Designing a nanobody against a Clostridium PepSY domain

The target was a PepSY domain-containing protein from Clostridium. The binding site lay mainly across its beta strands, where many acidic side chains surrounded a few lysines and hydrophobic patches.

Target sequence: MNNKQTPIRNIGGATEEQGKIISVDQAKEIALKHANLTSDQVTFGKSELDFDDGIQKYYIEFYYNNREHSFEIDANTGKVLANEKD

Starting nanobody: QVQLQESGGGLVQAGGSLRLSCAASGTIRNFNYMGWYRQAPGKEREFVATIFRSGSAYYADSVKGRFTISRDNAKNTVYLQMNSLKPEDTAVYYCAVSVFDRGRGKIRKRYWGQGTQVTVSS

The two are predicted to dock like this:
């Protein structure tokens, strides 16, 4: 069962499926680093990997000081595409 | 509440250019992305281009190298520069924006404009 893999969209033909996306744990660490926090300071909420809007991206959510932090992270590069603190 | 107003559509000959604009108004201003989709008669709406708050841009393969998306965060406006237009680019073009959607069981909420017609004649 390969339900951890997200489909790779490649219109030009056979893809190099061995190209790896970052792990959810790596995405969480990227979000923490962006917020200048460590894992022991936060409580993680939802995390999802989606293919939408032309890319594979992670949604990462954690709570710090009763505030929700939300992130969109490019699953291929680890770049923070958007973030917001509630 | 978000209202989206597209402009810049019209009739153009193949090989020509158009620039679409979409201005967002209302109380929501911190979109994770702004983008463009299109729908030709008898077809489903398809992704064209998106630009994230970070400035990262992504394109459908069919438009790469011909279309350029950009955004002006101060004006809450997204643009689509369409060059080397082809008859197959004929469609209604819809602006879309997305925000984080907290407390609704969904991660994101998306808003759509009413669309602007682009017609490319051969």
């Amino acid at each position: 069962m390969n339900n951890k893999q997200t489909p790779i969209r490649n219109i030009g033909g056979a893809t190099e499926e061995q190209g790896k996306i970052i792990s959810v744990d790596q995405a969480k660490e990227i979000a923490l680093k962006h917020a200048n926090l460590t894992s022991d300071q936060v409580t993680f909420g939802k995390s999802e990997l989606d293919f939408d809007d032309g890319i594979q991206k992670y949604y990462i959510e954690f709570y710090y000081n009763n505030r929700e932090h939300s992130f969109e992270i490019d699953a291929n590069t680890g770049k923070v595409l958007a973030n917001e603190k509630d | 509440q978000v209202q989206l107003q597209e402009s810049g559509g019209g009739l153009v000959q193949a090989g020509g250019s158009l620039r679409l604009s979409c201005a967002a108004s209302g109380t929501i201003r911190n979109f994770n992305y702004m983008g463009w989709y299109r729908q030709a008669p008898g077809k489903e709406r398809e992704f064209v281009a998106t630009i994230f708050r970070s400035g990262s841009a992504y394109y459908a393969d069919s438009v790469k190298g011909r279309f350029t998306i950009s955004r002006d965060n101060a004006k809450n406006t997204v643009y689509l520069q369409m060059n080397s237009l082809k008859p197959e680019d004929t469609a209604v073009y819809y602006c879309a924006v997305s925000v984080f959607d907290r407390g609704r069981g969904k991660i994101r909420k998306r808003y759509w404009g009413q669309g602007t017609q682009v017609t490319v004649s051969s």

All structures and binding effects described here were computed, not measured. Residues are numbered sequentially along each chain, not by an antibody scheme. Each variant was built on and compared with the template, meaning the best design up to that point.

The first variant, R53L with I107L and R108H, scored below the starting design. Binder Arg53 had formed a salt bridge with target Glu84, and binder Arg108 with target Asp50 and Glu72. The replacements made hydrogen bonds instead, and the added packing of binder Leu107 against target Lys46 apparently did not make up the difference.

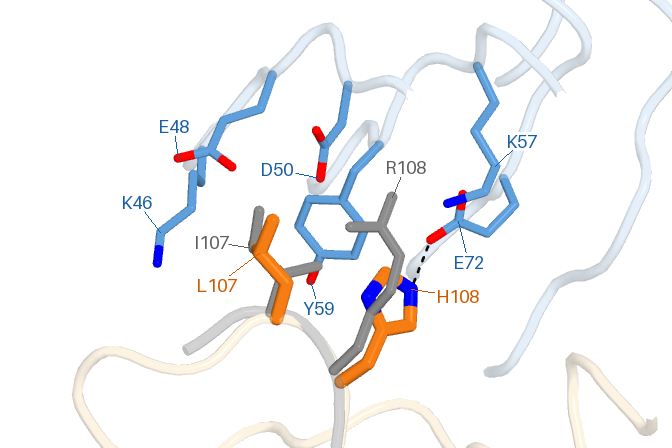
R108H and I107L near target Lys46, Asp50, Tyr59 and Glu72, with old side chains gray, new ones orange and target residues blue. Each close-up shows one of several predicted models, with close polar atoms joined by dashes; only those that persist from model to model count as bonds in the text.

Combining N32Y, R102S, I107L and R110F gave a large predicted loss. No reliable pose emerged, so the cause was uncertain, although the changes removed two arginines that had paired with five acidic target residues.

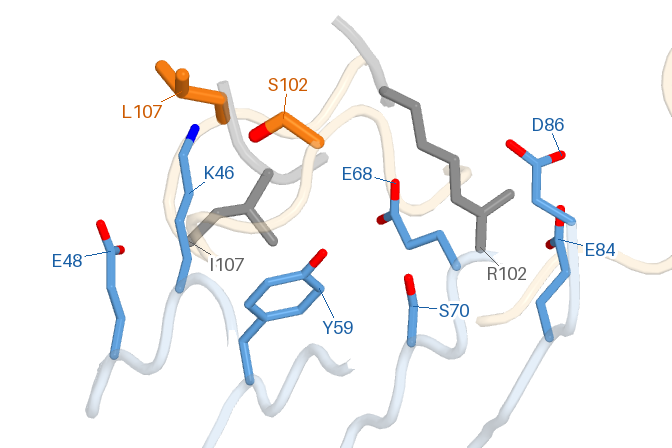
R102S and I107L laid onto the earlier pose, near target Tyr59, Glu68, Glu84 and Asp86.

Y33R with R102S produced a predicted gain and became the template. Binder Tyr33 had hydrogen-bonded to target Asp53, whereas the arginine formed salt bridges with both Asp52 and Asp53, despite the target's nearby Lys57. R102S gave up bridges to target Glu68, Glu84 and Asp86. Positive charge may have been worth more beside the aspartate pair, but neither change was tested alone.

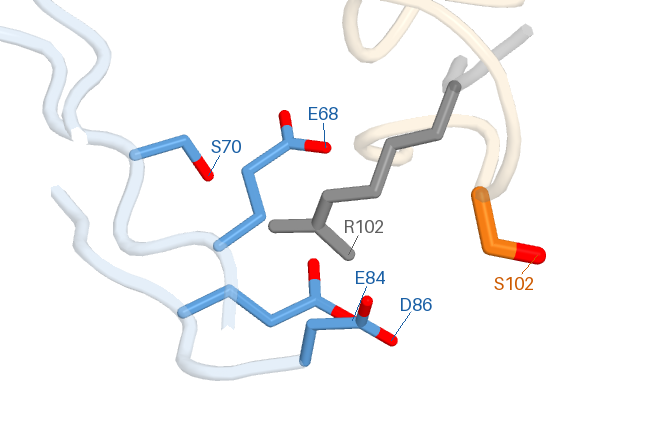
R102S beside target Glu68, Ser70, Glu84 and Asp86.

Next came R53L, S56F and K106M, which scored below the new template. The phenylalanine rested against target Lys79 and Leu81, and the methionine against target Lys46, Glu48 and Tyr59. That packing perhaps failed to offset losing binder Arg53's hydrogen bond to the target Asn83 backbone.

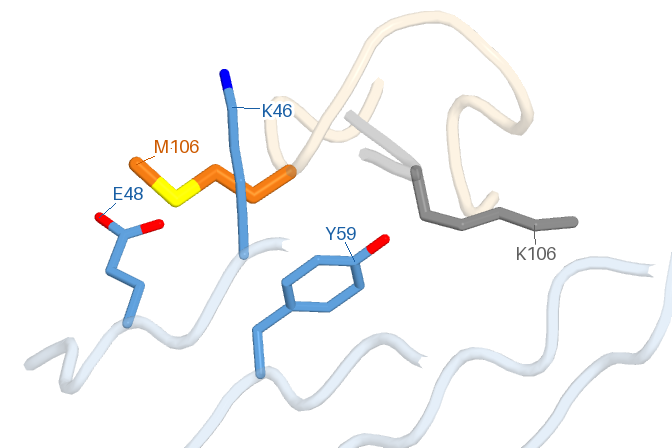
K106M near target Lys46, Glu48 and Tyr59, with the old binder laid onto the new pose.

A variant with three leucines, F52L, S54L and F100L, scored far below the template and could not be placed confidently. Binder Phe52 had covered target Lys57 and Leu81, and binder Phe100 had lain against target Tyr59, Glu72 and Glu84. Leucine may have been a poor substitute for those broad, flat rings.

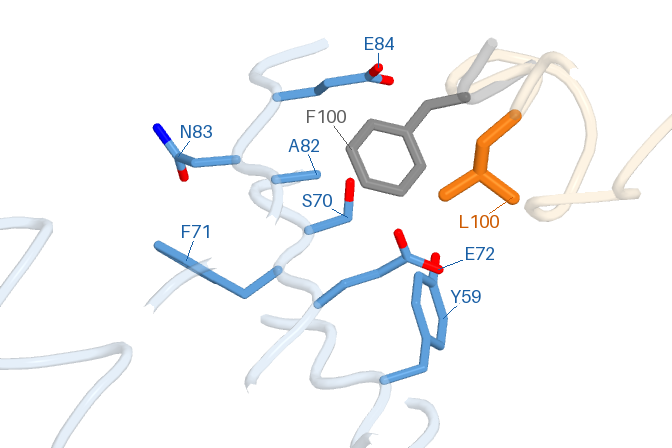
F100L among target Tyr59, Phe71, Glu72 and Glu84.

Pairing Y58F with K106Y brought a large predicted loss. Binder Phe58 still contacted target Ile55 and Leu81 but lacked the hydroxyl that had bonded to target Asp74. K106Y kept contact with target Tyr59 while dropping Glu68 and removing a positive charge. Either change could have been responsible.

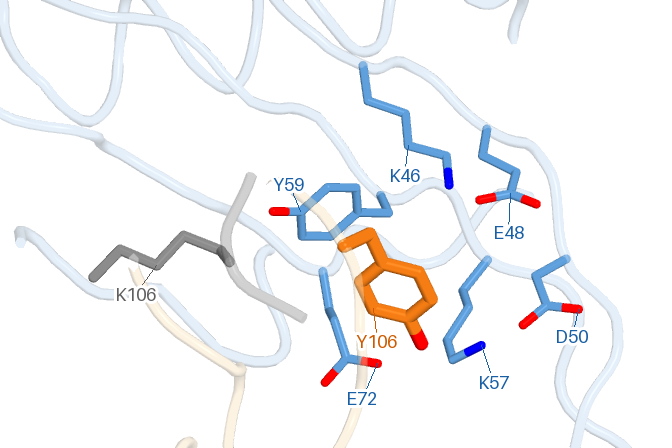
K106Y near target Lys46, Glu48 and Tyr59, with the old binder superimposed on the new pose.

S56D, D101G, K106S and R108H together scored above the template, and all four were carried forward. Binder Ser56 had only grazed target Lys79 and Leu81, but aspartate formed a salt bridge with the first and packed against the second. R108H removed a positive charge near target Lys57, K106S shed packing on target Tyr59 and Glu68, and binder position 101 had no stable contact either way. Better charge matching was a plausible explanation.

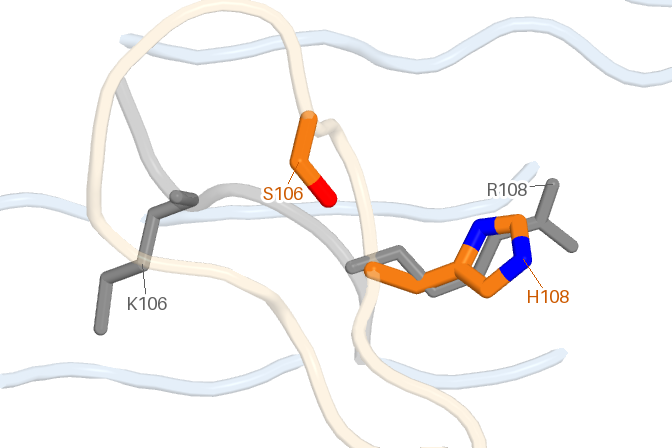
K106S and R108H, with the old binder laid onto the new pose and no target residue close enough to draw.

The variant carrying Y58N, I107L and K109F showed a large predicted loss. Binder Asn58 reached the target backbone at Asp53 and Gly54 but abandoned the tyrosine's contacts with target Ile55, Leu81 and Asp74. I107L lost packing against target Glu48 and Tyr59, while binder position 109 stayed out of contact. The reduced packing probably mattered.

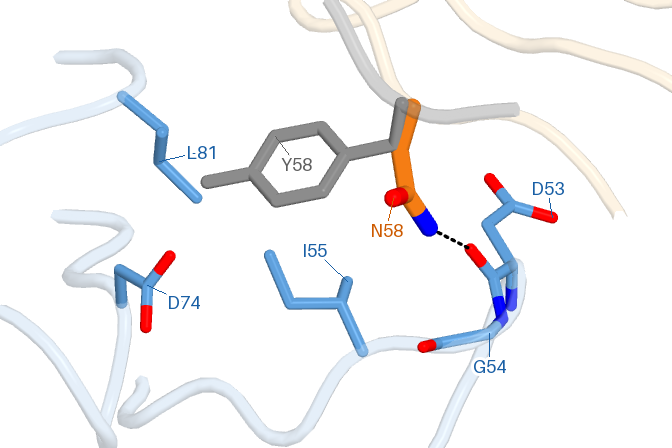
Y58N with target Asp53, Gly54, Ile55, Asp74 and Leu81.

R53L, S54F and S106N yielded a predicted gain, making this variant the template. Binder Phe54 kept the serine's backbone hydrogen bond to target Leu81 and spread its packing over target His34, Val80, Leu81, Ala82 and Asn83. Binder Leu53 also bonded to that backbone, and binder Arg29 took over the salt bridge to target Glu84. Binder Asn106 made no lasting contact. Since R53L had appeared in two losing variants, the new ring was the likeliest contributor, though it was not isolated.

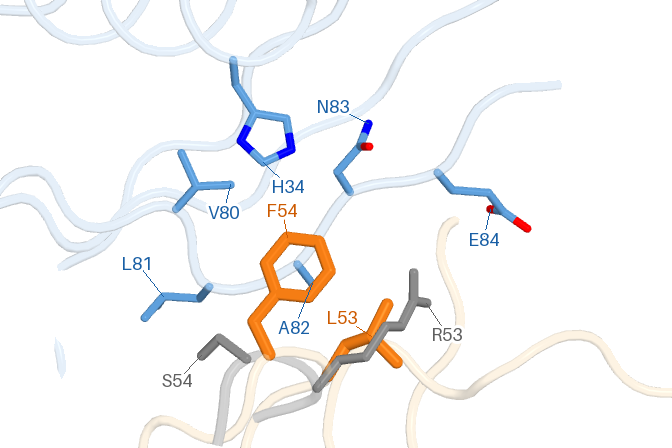
S54F and R53L against target His34, Val80, Leu81, Ala82, Asn83 and Glu84.

With L53Y, F54W, G103N and R104T, the design scored far below the template. The pose moved, binder Tyr53 lost contact, and binder Trp54 touched only target Lys79 and Leu81, suggesting that the larger rings fitted poorly. G103N also lost a backbone hydrogen bond to target Glu68, while binder position 104 remained uninvolved.

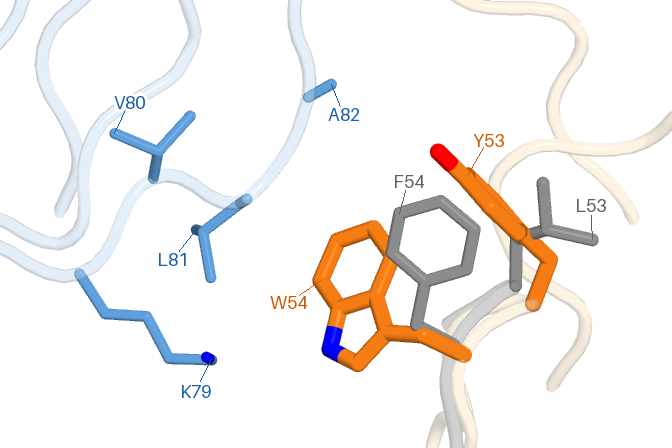
F54W and L53Y near target Lys79, Val80, Leu81 and Ala82, with the old binder laid onto the new pose.

F52A, S102D and I107P led to a large predicted loss. Binder Ala52 retained target Leu81 but no longer reached Lys57, and binder Pro107 retained target Tyr59 but not Lys46. Binder Asp102 made no steady contact, and its charge may have been unwelcome near target Glu68, which the serine had brushed.

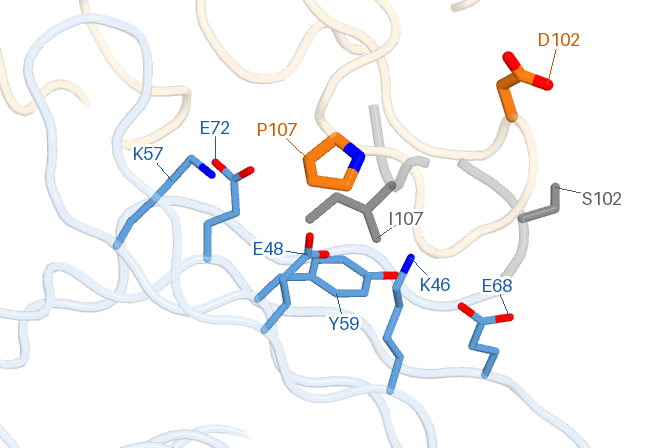
I107P and S102D near target Lys46, Tyr59 and Glu68.

Changing T50M, Y58R and F100K put the design far below the template. Binder Arg58 paired with target Asp74 and binder Met50 touched target Asp53, but the lysine only skimmed the patch that binder Phe100 had covered. The pose shifted, and binder Tyr37 and Phe47 lost target Asp53. A new salt bridge apparently could not replace so much packing.

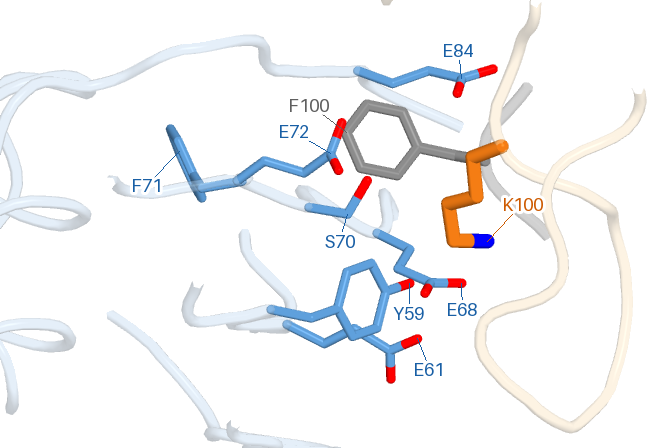
F100K among target Tyr59, Glu68, Ser70 and Glu84.

For R29Q, F52P, L53Y and F100P, the result was a large predicted loss. Binder Gln29 touched target Glu84 without a salt bridge, and binder Tyr53 lost the backbone bond to target Leu81. Both prolines covered less than the phenylalanines had and may have distorted their loops. In the altered pose, binder Phe54 left target His34 and Val80.

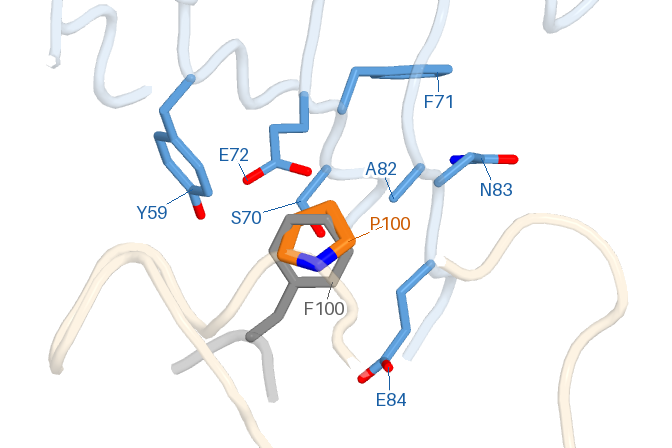
F100P beside target Tyr59, Ser70, Phe71, Ala82 and Asn83.

The combination of T50G, F52N, Y58L and G105K scored far below the template. Without a dependable pose, new contacts could not explain this. Removing two binder rings that had leaned on target Leu81 was one possible cause.

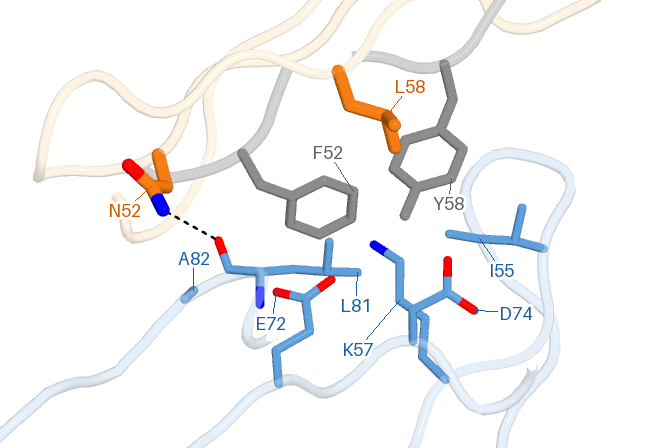
F52N and Y58L near target Ile55, Lys57, Asp74 and Leu81.

Introducing R33I, F100W, G103Y and G105R caused a large predicted loss. Binder Ile33 touched target Asp53 but could not form salt bridges, and binder Trp100 hydrogen-bonded to target Glu72 while covering less of the surrounding patch. The glycines' backbone bonds to target Glu68 and Lys46 also disappeared, so the damage may have been shared.

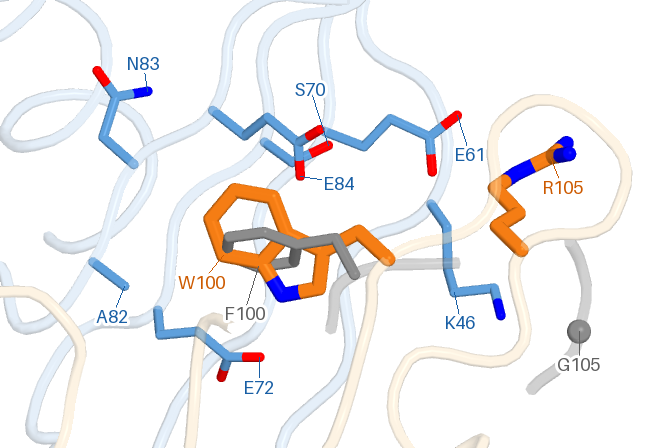
F100W and G105R near target Lys46, Glu72 and Ala82.

A variant with R33D, L53Y, F54Y and G101R scored far below the template. Binder Asp33 paired with target Lys57 but sat near target Asp53 and Glu72, where repulsion was likely. Binder Tyr53 lost the backbone bond to target Leu81, and binder Tyr54 gained a hydrogen bond to target Asn83 but left His34. Binder Arg101 only brushed target Glu61 and Glu68.

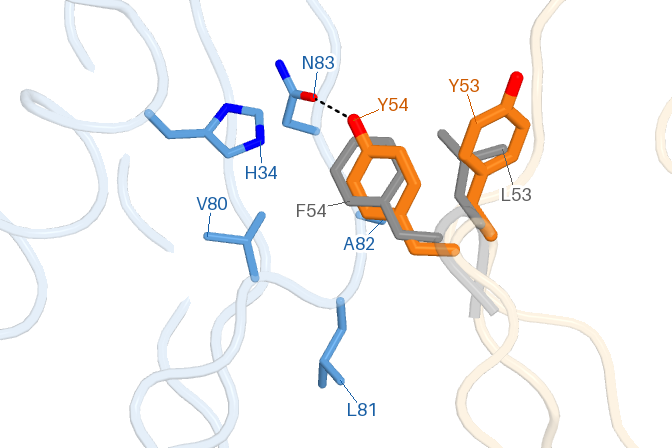
F54Y and L53Y beside target His34, Val80, Leu81, Ala82 and Asn83.

The best design was therefore the template formed by adding R53L, S54F and S106N. It also carried Y33R, S56D, D101G, R102S and R108H, scored far above the start, and had a confidently predicted interface.

Final nanobody: QVQLQESGGGLVQAGGSLRLSCAASGTIRNFNRMGWYRQAPGKEREFVATIFLFGDAYYADSVKGRFTISRDNAKNTVYLQMNSLKPEDTAVYYCAVSVFGSGRGNIHKRYWGQGTQVTVSS

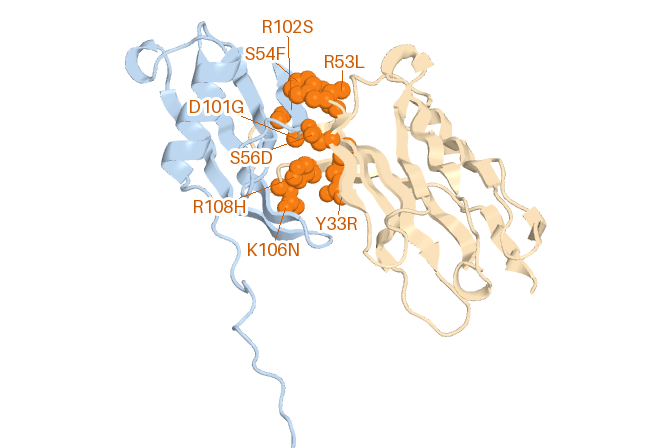
The final complex, with the target pale blue, the binder pale orange and side chains that differ from the start as orange spheres.

Overall, the predictions favored aromatic packing bordered by locally matched charges. Binder Phe52, Phe54 and Tyr58 gathered around target Leu81, with the tyrosine hydroxyl reaching target Asp74 and the backbone of binder Leu53 and Phe54 bonding to the target strand. Binder Phe100 covered the patch that included target Tyr59, Phe71 and Ala82, with binder Ile107 alongside. Among charges, they favored binder Arg33 at target Asp52 and Asp53, binder Asp56 at target Lys79, and binder Arg29 at target Glu84. Binder Tyr37, Phe47 and Arg110 also held the aspartate pair, and binder His108 bonded to target Glu72 in the final model.

The predictions disfavored variants that replaced the binder's rings at 52, 58 or 100, enlarged Phe54, put tyrosine at 53, neutralized or reversed the charge at 33, or replaced the glycines at 103 and 105. Because every variant combined changes, these preferences remained inferences about individual positions.